# A nanobody against a CdiI immunity protein

How can a binder grip a surface where greasy side chains alternate with polar ones, bordered by acidic loops and exposed backbone? Covering hydrocarbon is generally favorable, but a polar group taken out of water needs a new partner. This is the problem posed by our target, a CdiI immunity protein domain-containing protein from Oxalobacteraceae.

Target sequence: MSDIESFQFFVYPAVDEGLALRLLGDLMGVLVESTDLLTERASAFAQVSCYSEGFEQGFLISWRRETAREIVQNEVLGQLSSLLKISALLEPSSESERWWLFNPNGLSEVNVRYLSDGIEVEAIE

Starting nanobody: QVQLVESGGGLVQAGGSLRLSCAASGSLTSRNNVGWYRQAPGKQRELVAAIEGRLKPKYADSVKGRFTLSRDNAKNTVYLQMNSLKPEDTAVYYCNVTRNLEYWGQGTQVTVSS

Modelled complex:
């Protein structure tokens, strides 16, 4: 089994990366730093991707398993969405094809559509 | 658990081509993010190319138009076609596969001589 866990989600609209990573670190109980696997001081490392359509940013957070064992992704994204007043999109780890959409007002289960350079929520259900 | 094995690296003249392969021991699906990173001595590891789930491939500016990332989920393999190679492409290239767990290969050396 891999020693590295990861957590991926998409955000709309785009947020300041520094602020988002700081808040994520607070919510996850670790230090999150951008793209630096060479530093032994970082507890987690983040890759942020930008998209021209749909959800404007993708976040991929990685950490060594022993660093943060009790991360509950839905709780983290629910709080992040509320604090930043943004929407977050998460593909569940289960075999479901439906995704989770986090808004400041709540959580819903959605279908997604892939665009030329991004991903968006598909209306209905 | 997934194990990743890179191959296809080596020594090549500037202007030449190489094709890197990354064989995964487990099943790859469209839910996996796949990509290639590289690290030159004394430098930070940098993204070369990635496919994030079902989204189109993304490339570092320094390789756009020269490198092509693809994957064959039926063969559980990720490829990086590298054309018009330059000495600055010299690095160890690492395969990466991610969903809930993140896996790295051991790396394969690419050396481009002038």
């Amino acid at each position: 089994m891999s020693d590295i866990e990861s957590f991926q989600f998409f955000v709309y609209p785009a947020v300041d990366e520094g602020l988002a990573l700081r808040l994520l670190g607070d919510l996850m109980g670790v230090l999150v730093e951008s793209t630096d696997l060479l530093t032994e001081r970082a507890s987690a490392f983040a890759q942020v991707s930008c998209y021209s359509e749909g959800f404007e940013q993708g976040f991929l957070i990685s950490w060594r398993r022993e660093t943060a064992r009790e991360i509950v992704q839905n709780e983290v994204l629910g709080q992040l969405s509320s604090l930043l007043k943004i929407s977050a999109l998460l593909e569940p780890s289960s075999e479901s094809e439906r995704w989770w959409l986090f808004n400041p007002n709540g959580l819903s289960e959605v279908n997604v559509r892939y665009l030329s350079d991004g991903i968006e929520v598909e209306a209905i259900e | 658990q997934v194990q990743l094995v890179e191959s296809g690296g080596g020594l090549v003249q500037a202007g030449g081509s190489l094709r890197l392969s990354c064989a995964a021991s487990g099943s790859l699906t469209s839910r996996n993010n796949v990509g290639w990173y590289r690290q030159a001595p004394g430098k930070q590891r940098e993204l070369v190319a990635a496919i994030e789930g079902r989204l189109k491939p993304k490339y570092a500016d320094s390789v756009k138009g020269r490198f092509t990332l693809s994957r064959d989920n039926a063969k559980n393999t990720v490829y990086l076609q590298m054309n018009s190679l330059k000495p600055e492409d010299t690095a160890v290239y690492y395969c990466n596969v991610t969903r809930n767990l993140e896996y790295w290969g051991q790396g394969t050396q690419v050396t481009v001589s002038s």

Every structure and binding effect here is computed, and none is measured. Numbering runs sequentially along each chain, without an antibody scheme. Substitutions are always in the binder, and each mutant is built from and compared with the baseline, the best design so far.

## The binding loops and their partners

Q: Is the mutant with aspartate in place of Ser30, tyrosine in place of Arg31 and lysine in place of Arg54 a weaker or stronger partner for the target?

A: Stronger, the prediction says, and it becomes the baseline. In CDR1, position 30 makes no lasting contact either way. Tyr31 keeps a hydrogen bond to the backbone of target Pro92 and lies against Ser94 and Glu95, while the binder's Arg99 takes over the salt bridge to target Glu91. In CDR2, Lys54 shifts its salt bridge from target Glu97 to Glu95. No one substitution can be credited.

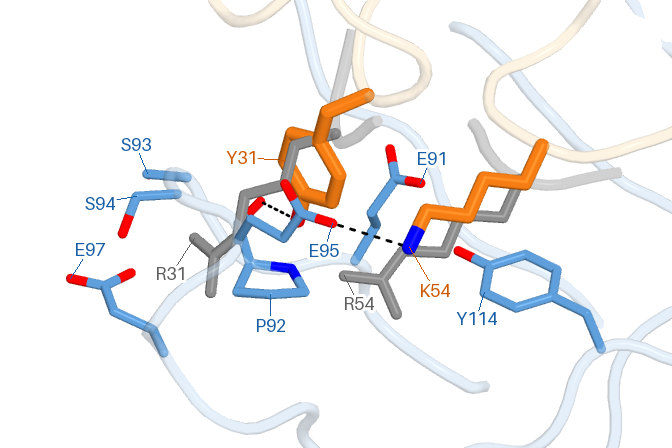
Tyrosine in place of Arg31 and lysine in place of Arg54 near target Glu91, Glu95 and Tyr114, with old side chains gray, new ones orange and target residues blue. Dashes in these pictures mark polar contacts in a single prediction; a bond that most other predictions lack is treated as absent in the text.

Q: Could glutamine in place of Tyr31, glycine in place of Lys56 and phenylalanine in place of Leu101 weaken the interaction?

A: Yes, it is predicted to weaken greatly. In the baseline, Tyr31 meets the target's Pro92 loop, Lys56 hydrogen-bonds to target Ser116, and Leu101 in CDR3 touches target Asp3 and Glu5. The mutant cannot be placed reliably, so the cause is unresolved.

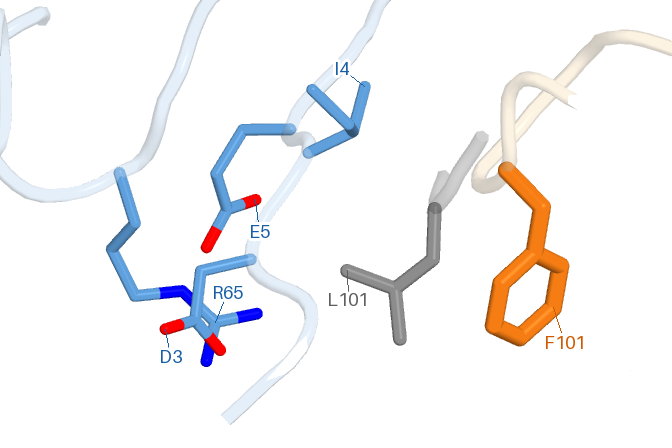
Phenylalanine in place of Leu101, near target Asp3 and Glu5.

Q: Is the mutant with isoleucine in place of both Leu55 and Lys58, and proline in place of Asn100, a stronger binder?

A: No, it is predicted to be far weaker, with no dependable binding position. Leu55 normally nestles among target aromatic rings, Lys58 pairs with target Asp117, and Asn100 bonds backbone to backbone with target Ser6. Isoleucine lacks lysine's charge and proline lacks a backbone NH, so either could contribute.

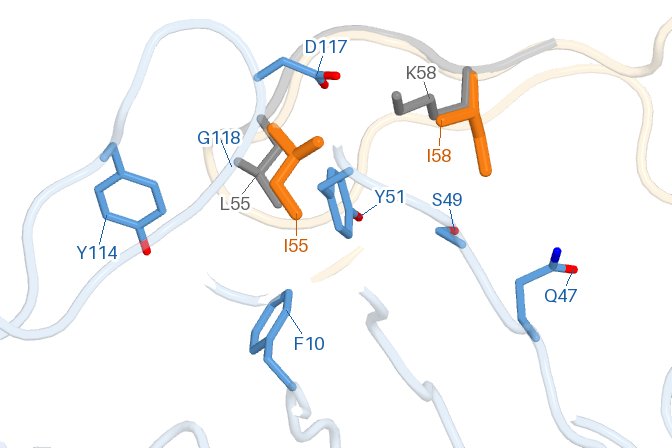
Isoleucine in place of Leu55 and Lys58, overlaid on the earlier pose near target Phe10, Tyr51 and Asp117.

## The face of the target's sheet

Q: Suppose methionine were present in place of Glu52. Would this become a poorer binder?

A: No, a better one by prediction, and it becomes the baseline. Glu52 in CDR2 hydrogen-bonded to target Ser49 and Tyr51. Methionine instead spreads across target Gln8, Gln47, Val48, Gly58, Phe59 and Leu60. A flexible, nonpolar chain probably suits this patch better than a charge that must shed water, even at the cost of hydrogen bonds.

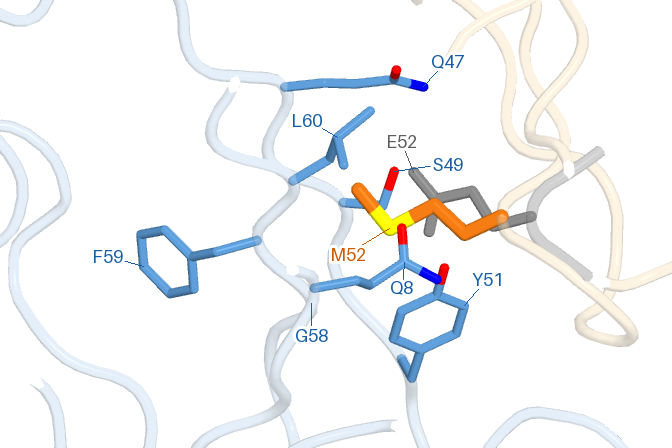
Methionine in place of Glu52, with target Ser49, Tyr51, Phe59 and Leu60.

Q: Does serine in place of Asn33 leave binding intact?

A: No, predicted binding is badly impaired, and the complex becomes uncertain. Asn33 in CDR1 hydrogen-bonds to target Gln8 and rests against Leu60. Serine is also polar, but may be too short to do both jobs.

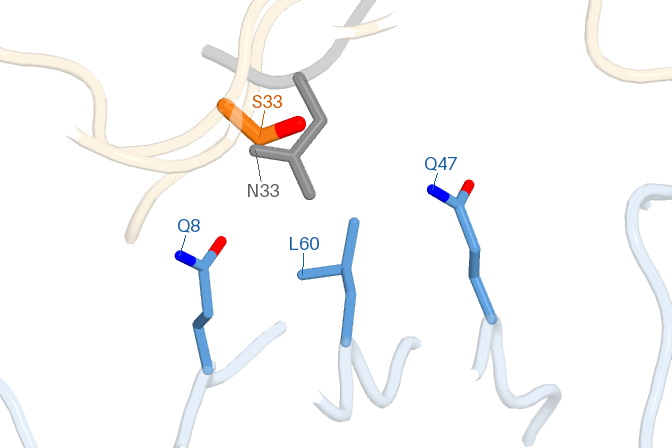
Serine in place of Asn33, near target Gln8 and Leu60.

Q: I introduce phenylalanine in place of Leu55. What happens to binding?

A: Predicted binding falls sharply, and no trustworthy arrangement emerges. Leu55 fits among target Phe10, Tyr51, Tyr114 and Gly118. Both side chains are hydrophobic, so the larger, rigid ring probably has the wrong shape for this pocket.

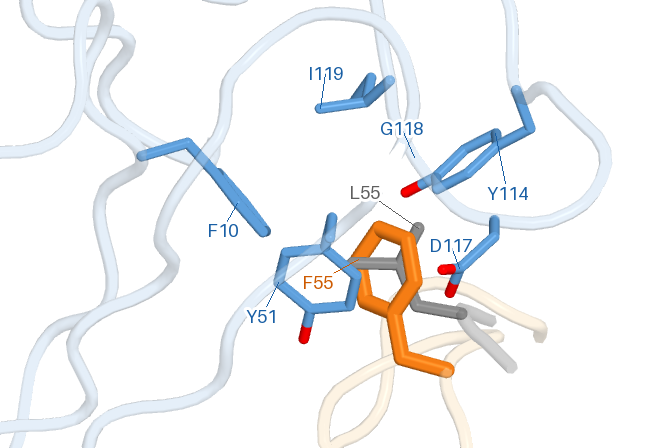
Phenylalanine in place of Leu55, among target Phe10, Tyr51 and Tyr114.

Q: Is the mutant with valine in place of Thr98 a weaker or stronger partner?

A: Stronger, as modelled, and it becomes the baseline. Thr98 in CDR3 only grazed target Gln47 and Leu60, whereas valine settles against Leu60. Exchanging a hydroxyl for a methyl preserves the shape and plausibly suits this greasy neighbor. The binder's Gln1 also gains backbone hydrogen bonds from its side of the interface to target Met1 and Ser2.

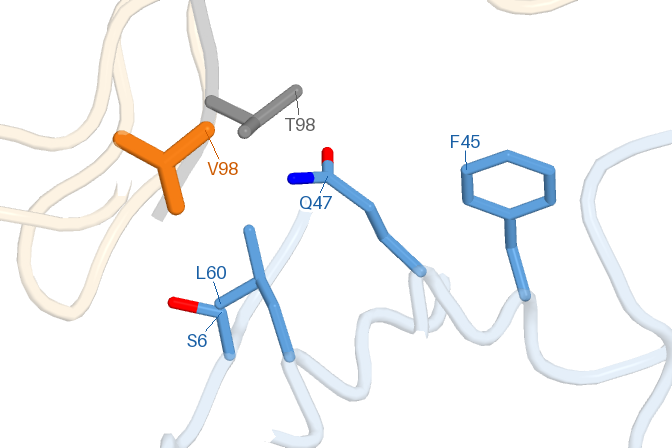
Valine in place of Thr98, near target Gln47 and Leu60.

## The edges of the site

Q: Could leucine in place of Tyr31, glutamate in place of Lys58 and arginine in place of Tyr103 weaken the interaction?

A: Yes, the expected loss is large. Tyr31 touched target Glu95 and Tyr103 touched target Ser2, while Lys58 engaged target Cys50, Tyr51 and Asp117. Glutamate might repel Asp117, but with several substitutions and an uncertain complex, that is conjecture.

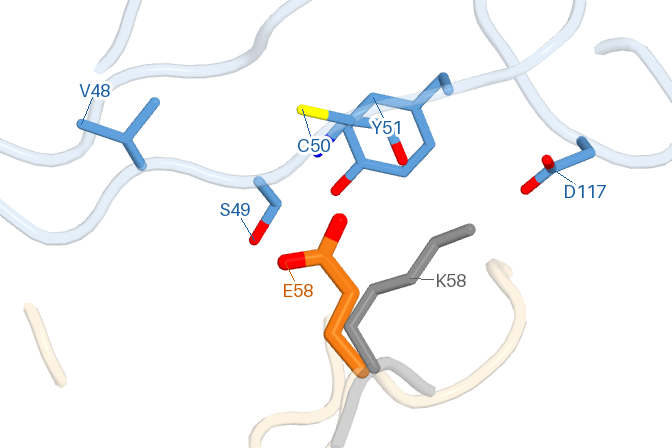
Glutamate in place of Lys58, overlaid on the earlier pose near target Tyr51 and Asp117.

Q: Is the mutant with valine in place of Tyr103 a stronger binder?

A: No, it is computed to be much weaker. This CDR3 position loses its contact with target Ser2. Hydrogen bonds also vanish from the binder's Gln1 to target Met1 and Ser2, and from Arg99 to target Ser93. The ring may steady this whole edge.

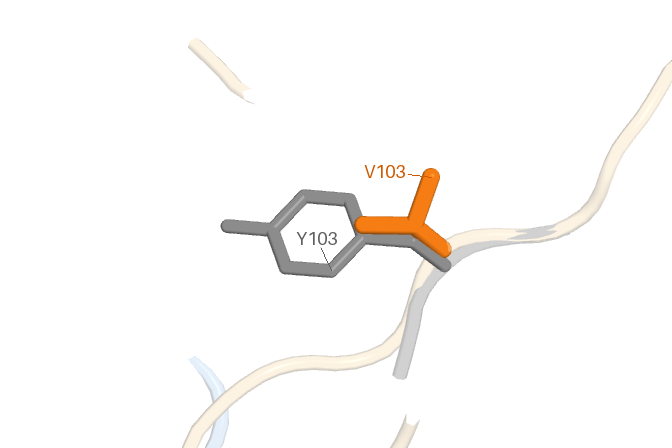
Valine in place of Tyr103, with the old binder overlaid on the new pose and no target residue close enough to draw.

Q: Suppose serine were present in place of Tyr103. Would this become a poorer binder?

A: Yes, a poorer one by prediction, though less so than with valine. The same contacts disappear, suggesting that small side chains, polar or not, cannot replace the ring. The contacts do not explain why serine costs less.

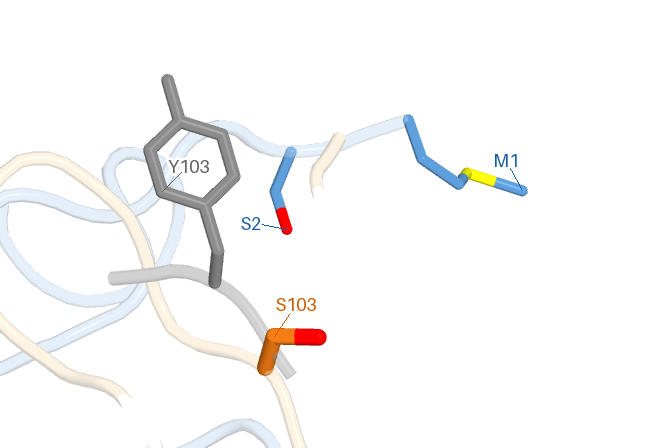
Serine in place of Tyr103, near target Met1 and Ser2.

Q: Do arginine in place of Thr29, isoleucine in place of Leu55 and aspartate in place of Tyr103 leave binding intact?

A: No, modelled binding suffers heavily, and the binder's position is unclear. Thr29 in CDR1 only brushed target Glu95. The other substitutions reshape the pocket-filling leucine and remove the ring beside target Ser2, making them likelier causes.

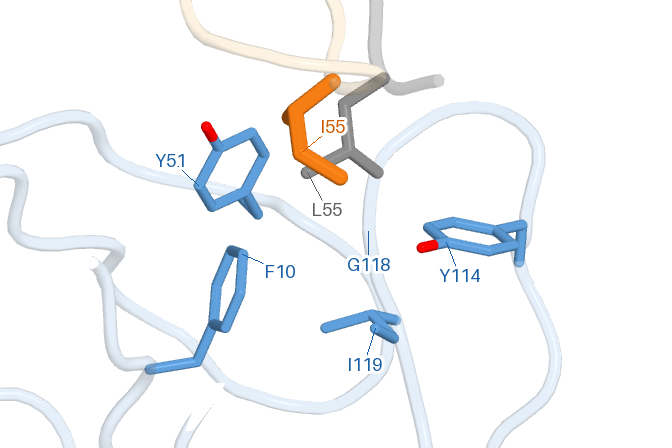
Isoleucine in place of Leu55, among target Phe10, Tyr51 and Tyr114.

## The target's first strand and acidic loop

Q: I introduce glutamine in place of Lys56, lysine in place of Arg99 and tyrosine in place of Asn100. What happens to binding?

A: It decreases steeply in the prediction. Gln56 only skims target Asp117. Lys99 keeps the salt bridge to target Glu91 and bonds to Ser6, but loses arginine's hydrogen bonds to the Pro92 and Ser93 backbone. Tyr100 still touches target Ser93 but lacks asparagine's bonds to it and Ser6. Keeping the charge pair appears insufficient.

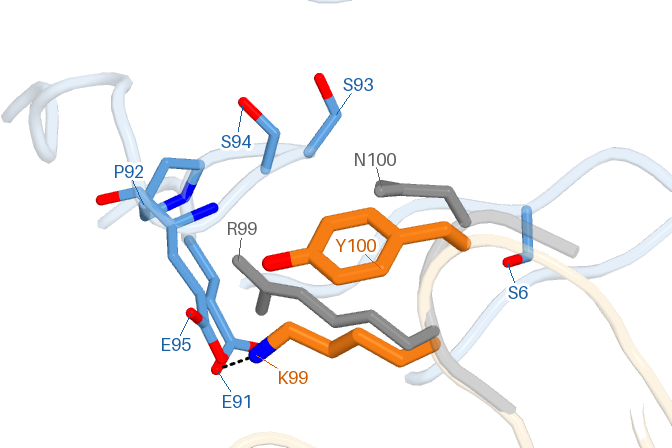
Tyrosine in place of Asn100 and lysine in place of Arg99, near target Ser6, Glu91 and Ser93.

Q: Is the mutant with phenylalanine in place of Tyr31, aspartate in place of Asn33 and tyrosine in place of Leu101 a weaker or stronger partner?

A: Far weaker, the prediction says, with no convincing complex. Tyr31 and Leu101 bordered target Glu95 and Glu5, respectively. Aspartate matches asparagine's size but brings charge toward target Leu60 and cannot donate a side-chain hydrogen bond to Gln8, which may contribute.

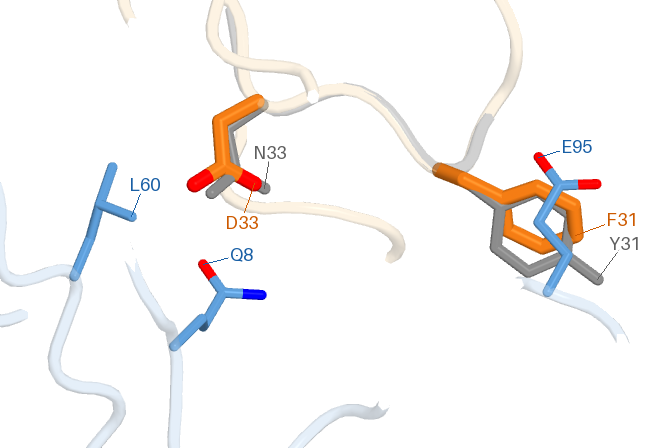
Phenylalanine in place of Tyr31 and aspartate in place of Asn33, overlaid on the earlier pose near target Gln8, Leu60 and Glu95.

Q: Could proline in place of Asn33 and arginine in place of both Asn100 and Tyr103 weaken the interaction?

A: Yes, severely by prediction, leaving the binder's placement in doubt. The asparagines hydrogen-bonded to target Gln8, Ser6 and Ser93, and the tyrosine met Ser2. Added positive charge does not appear to compensate, despite the acidic target.

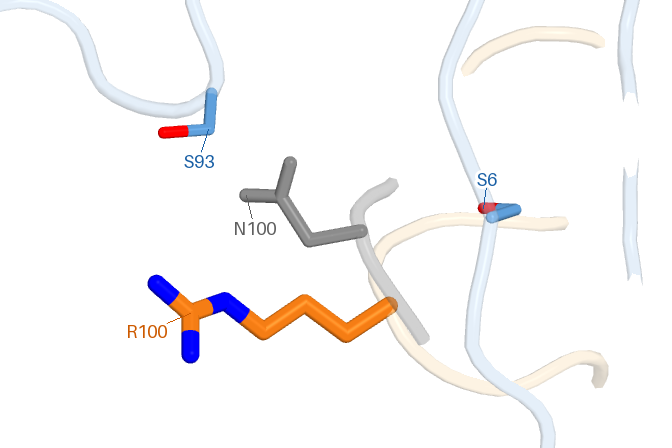
Arginine in place of Asn100, near target Ser6 and Ser93.

Q: Is the mutant with tyrosine in place of Asn33, lysine in place of Leu55 and phenylalanine in place of Glu102 a stronger binder?

A: No, it is expected to be much weaker, and its orientation is unsettled. Glu102 in CDR3 pairs its backbone with target Ile4 and hydrogen-bonds to Ser62. Phenylalanine has no polar tip, tyrosine may crowd target Gln8, and lysine could bring charge into the aromatic pocket. Their effects cannot be separated.

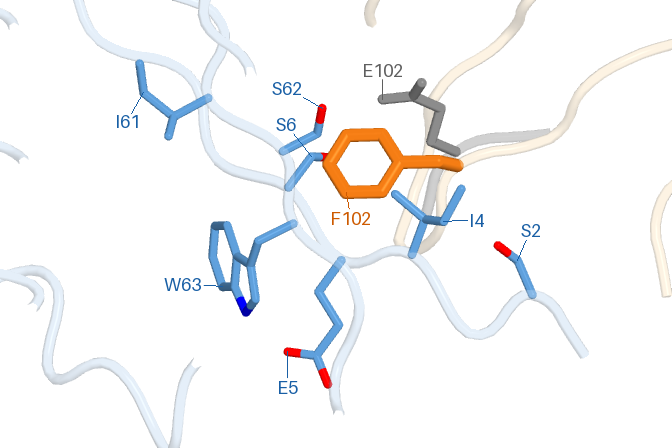
Phenylalanine in place of Glu102, overlaid on the earlier pose near target Ile4 and Ser62.

Q: Suppose isoleucine were present in place of Tyr31, arginine in place of Lys56 and lysine in place of Arg99. Would this become a poorer binder?

A: Yes, far poorer, as computed. Arg56 touches target Ser116 as well as Asp117, but Ile31 and Lys99 both lose hold of the target's Glu91–Glu95 loop. The binder's Asn100 also loses its bonds to target Ser6, suggesting that the disturbance spreads along CDR3.

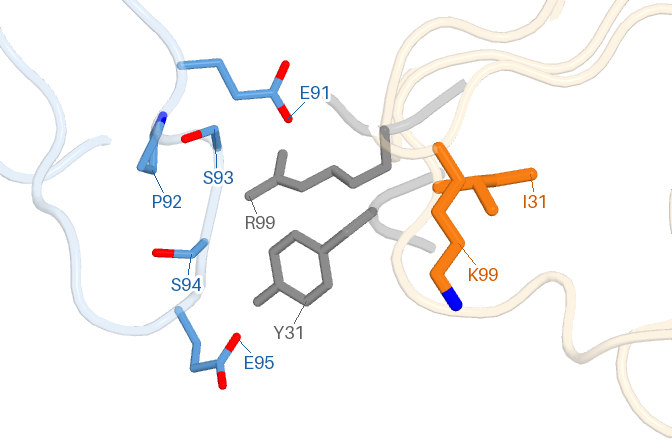
Lysine in place of Arg99 and isoleucine in place of Tyr31, beside target Glu91 through Glu95.

Q: Does serine in place of Arg99 leave binding intact?

A: No, predicted binding is greatly impaired. The salt bridge to target Glu91 and the bonds to Pro92 and Ser93 disappear, and the binder's Gln1 lets go too. A new contact between binder Trp104 and target Leu37 does not compensate. Arginine's long reach and branched, charged tip probably let it bind acid and backbone together, which neither serine nor lysine manages at this loop.

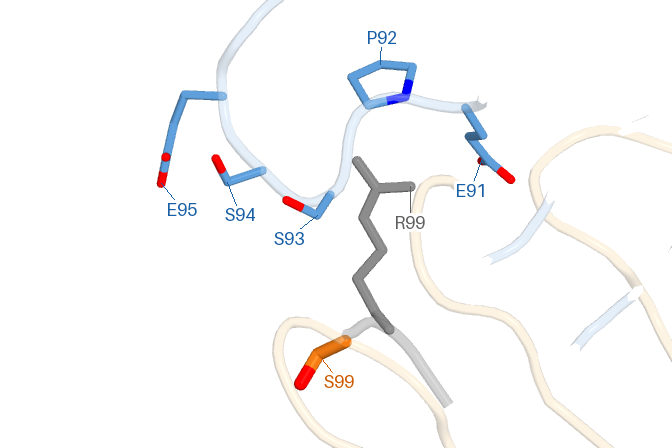
Serine in place of Arg99, near target Glu91, Pro92 and Ser93.

## The sheet around Leu60 and Tyr114

Q: I introduce serine in place of Asn33, glutamine in place of Met52 and tyrosine in place of Lys54. What happens to binding?

A: Predicted binding drops a long way, with no reliable complex. Glutamine makes the side chain facing target Phe59 and Leu60 polar again, and tyrosine replaces the lysine lying against target Tyr114. Since Ser33 alone is very damaging, neither can be judged separately.

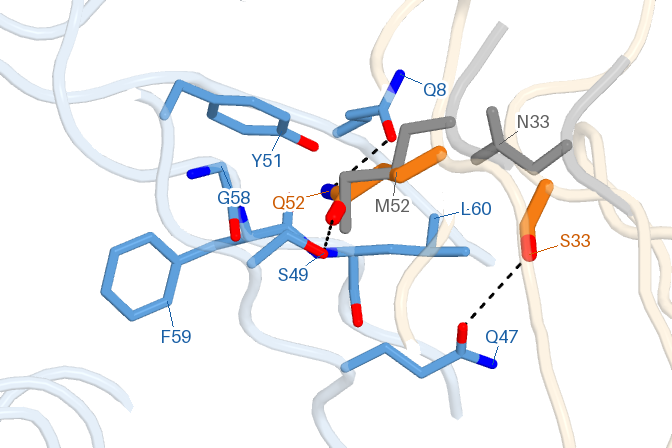
Glutamine in place of Met52 and serine in place of Asn33, near target Gln8, Phe59 and Leu60.

## What the target wants

The best design carries Asp30, Tyr31, Met52, Lys54 and Val98. It is predicted to bind far better than the starting nanobody, with a confidently modelled interface.

Final sequence: QVQLVESGGGLVQAGGSLRLSCAASGSLTDYNNVGWYRQAPGKQRELVAAIMGKLKPKYADSVKGRFTLSRDNAKNTVYLQMNSLKPEDTAVYYCNVVRNLEYWGQGTQVTVSS

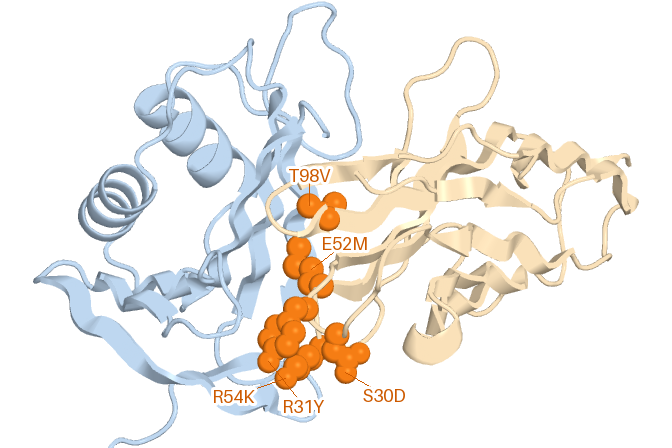
The final complex, with the target pale blue, the binder pale orange and side chains that differ from the start as orange spheres.

The predictions favor nonpolar side chains over target Leu60, namely methionine at binder position 52 and valine at 98, with Asn33 alongside to bond to target Gln8. They favor leucine at 55 for the aromatic pocket, arginine at 99 for the Glu91 loop, and tyrosine at 103 beside the target's N-terminus.

Binder residues Asn100 and Glu102 pair with the target's first strand, and Lys58 pairs with target Asp117. These look worth keeping, as do Tyr31 and Lys54, though all were changed only in combinations.

The predictions argue against a charge at 52, serine at 33, phenylalanine at 55, and small side chains at 99 or 103.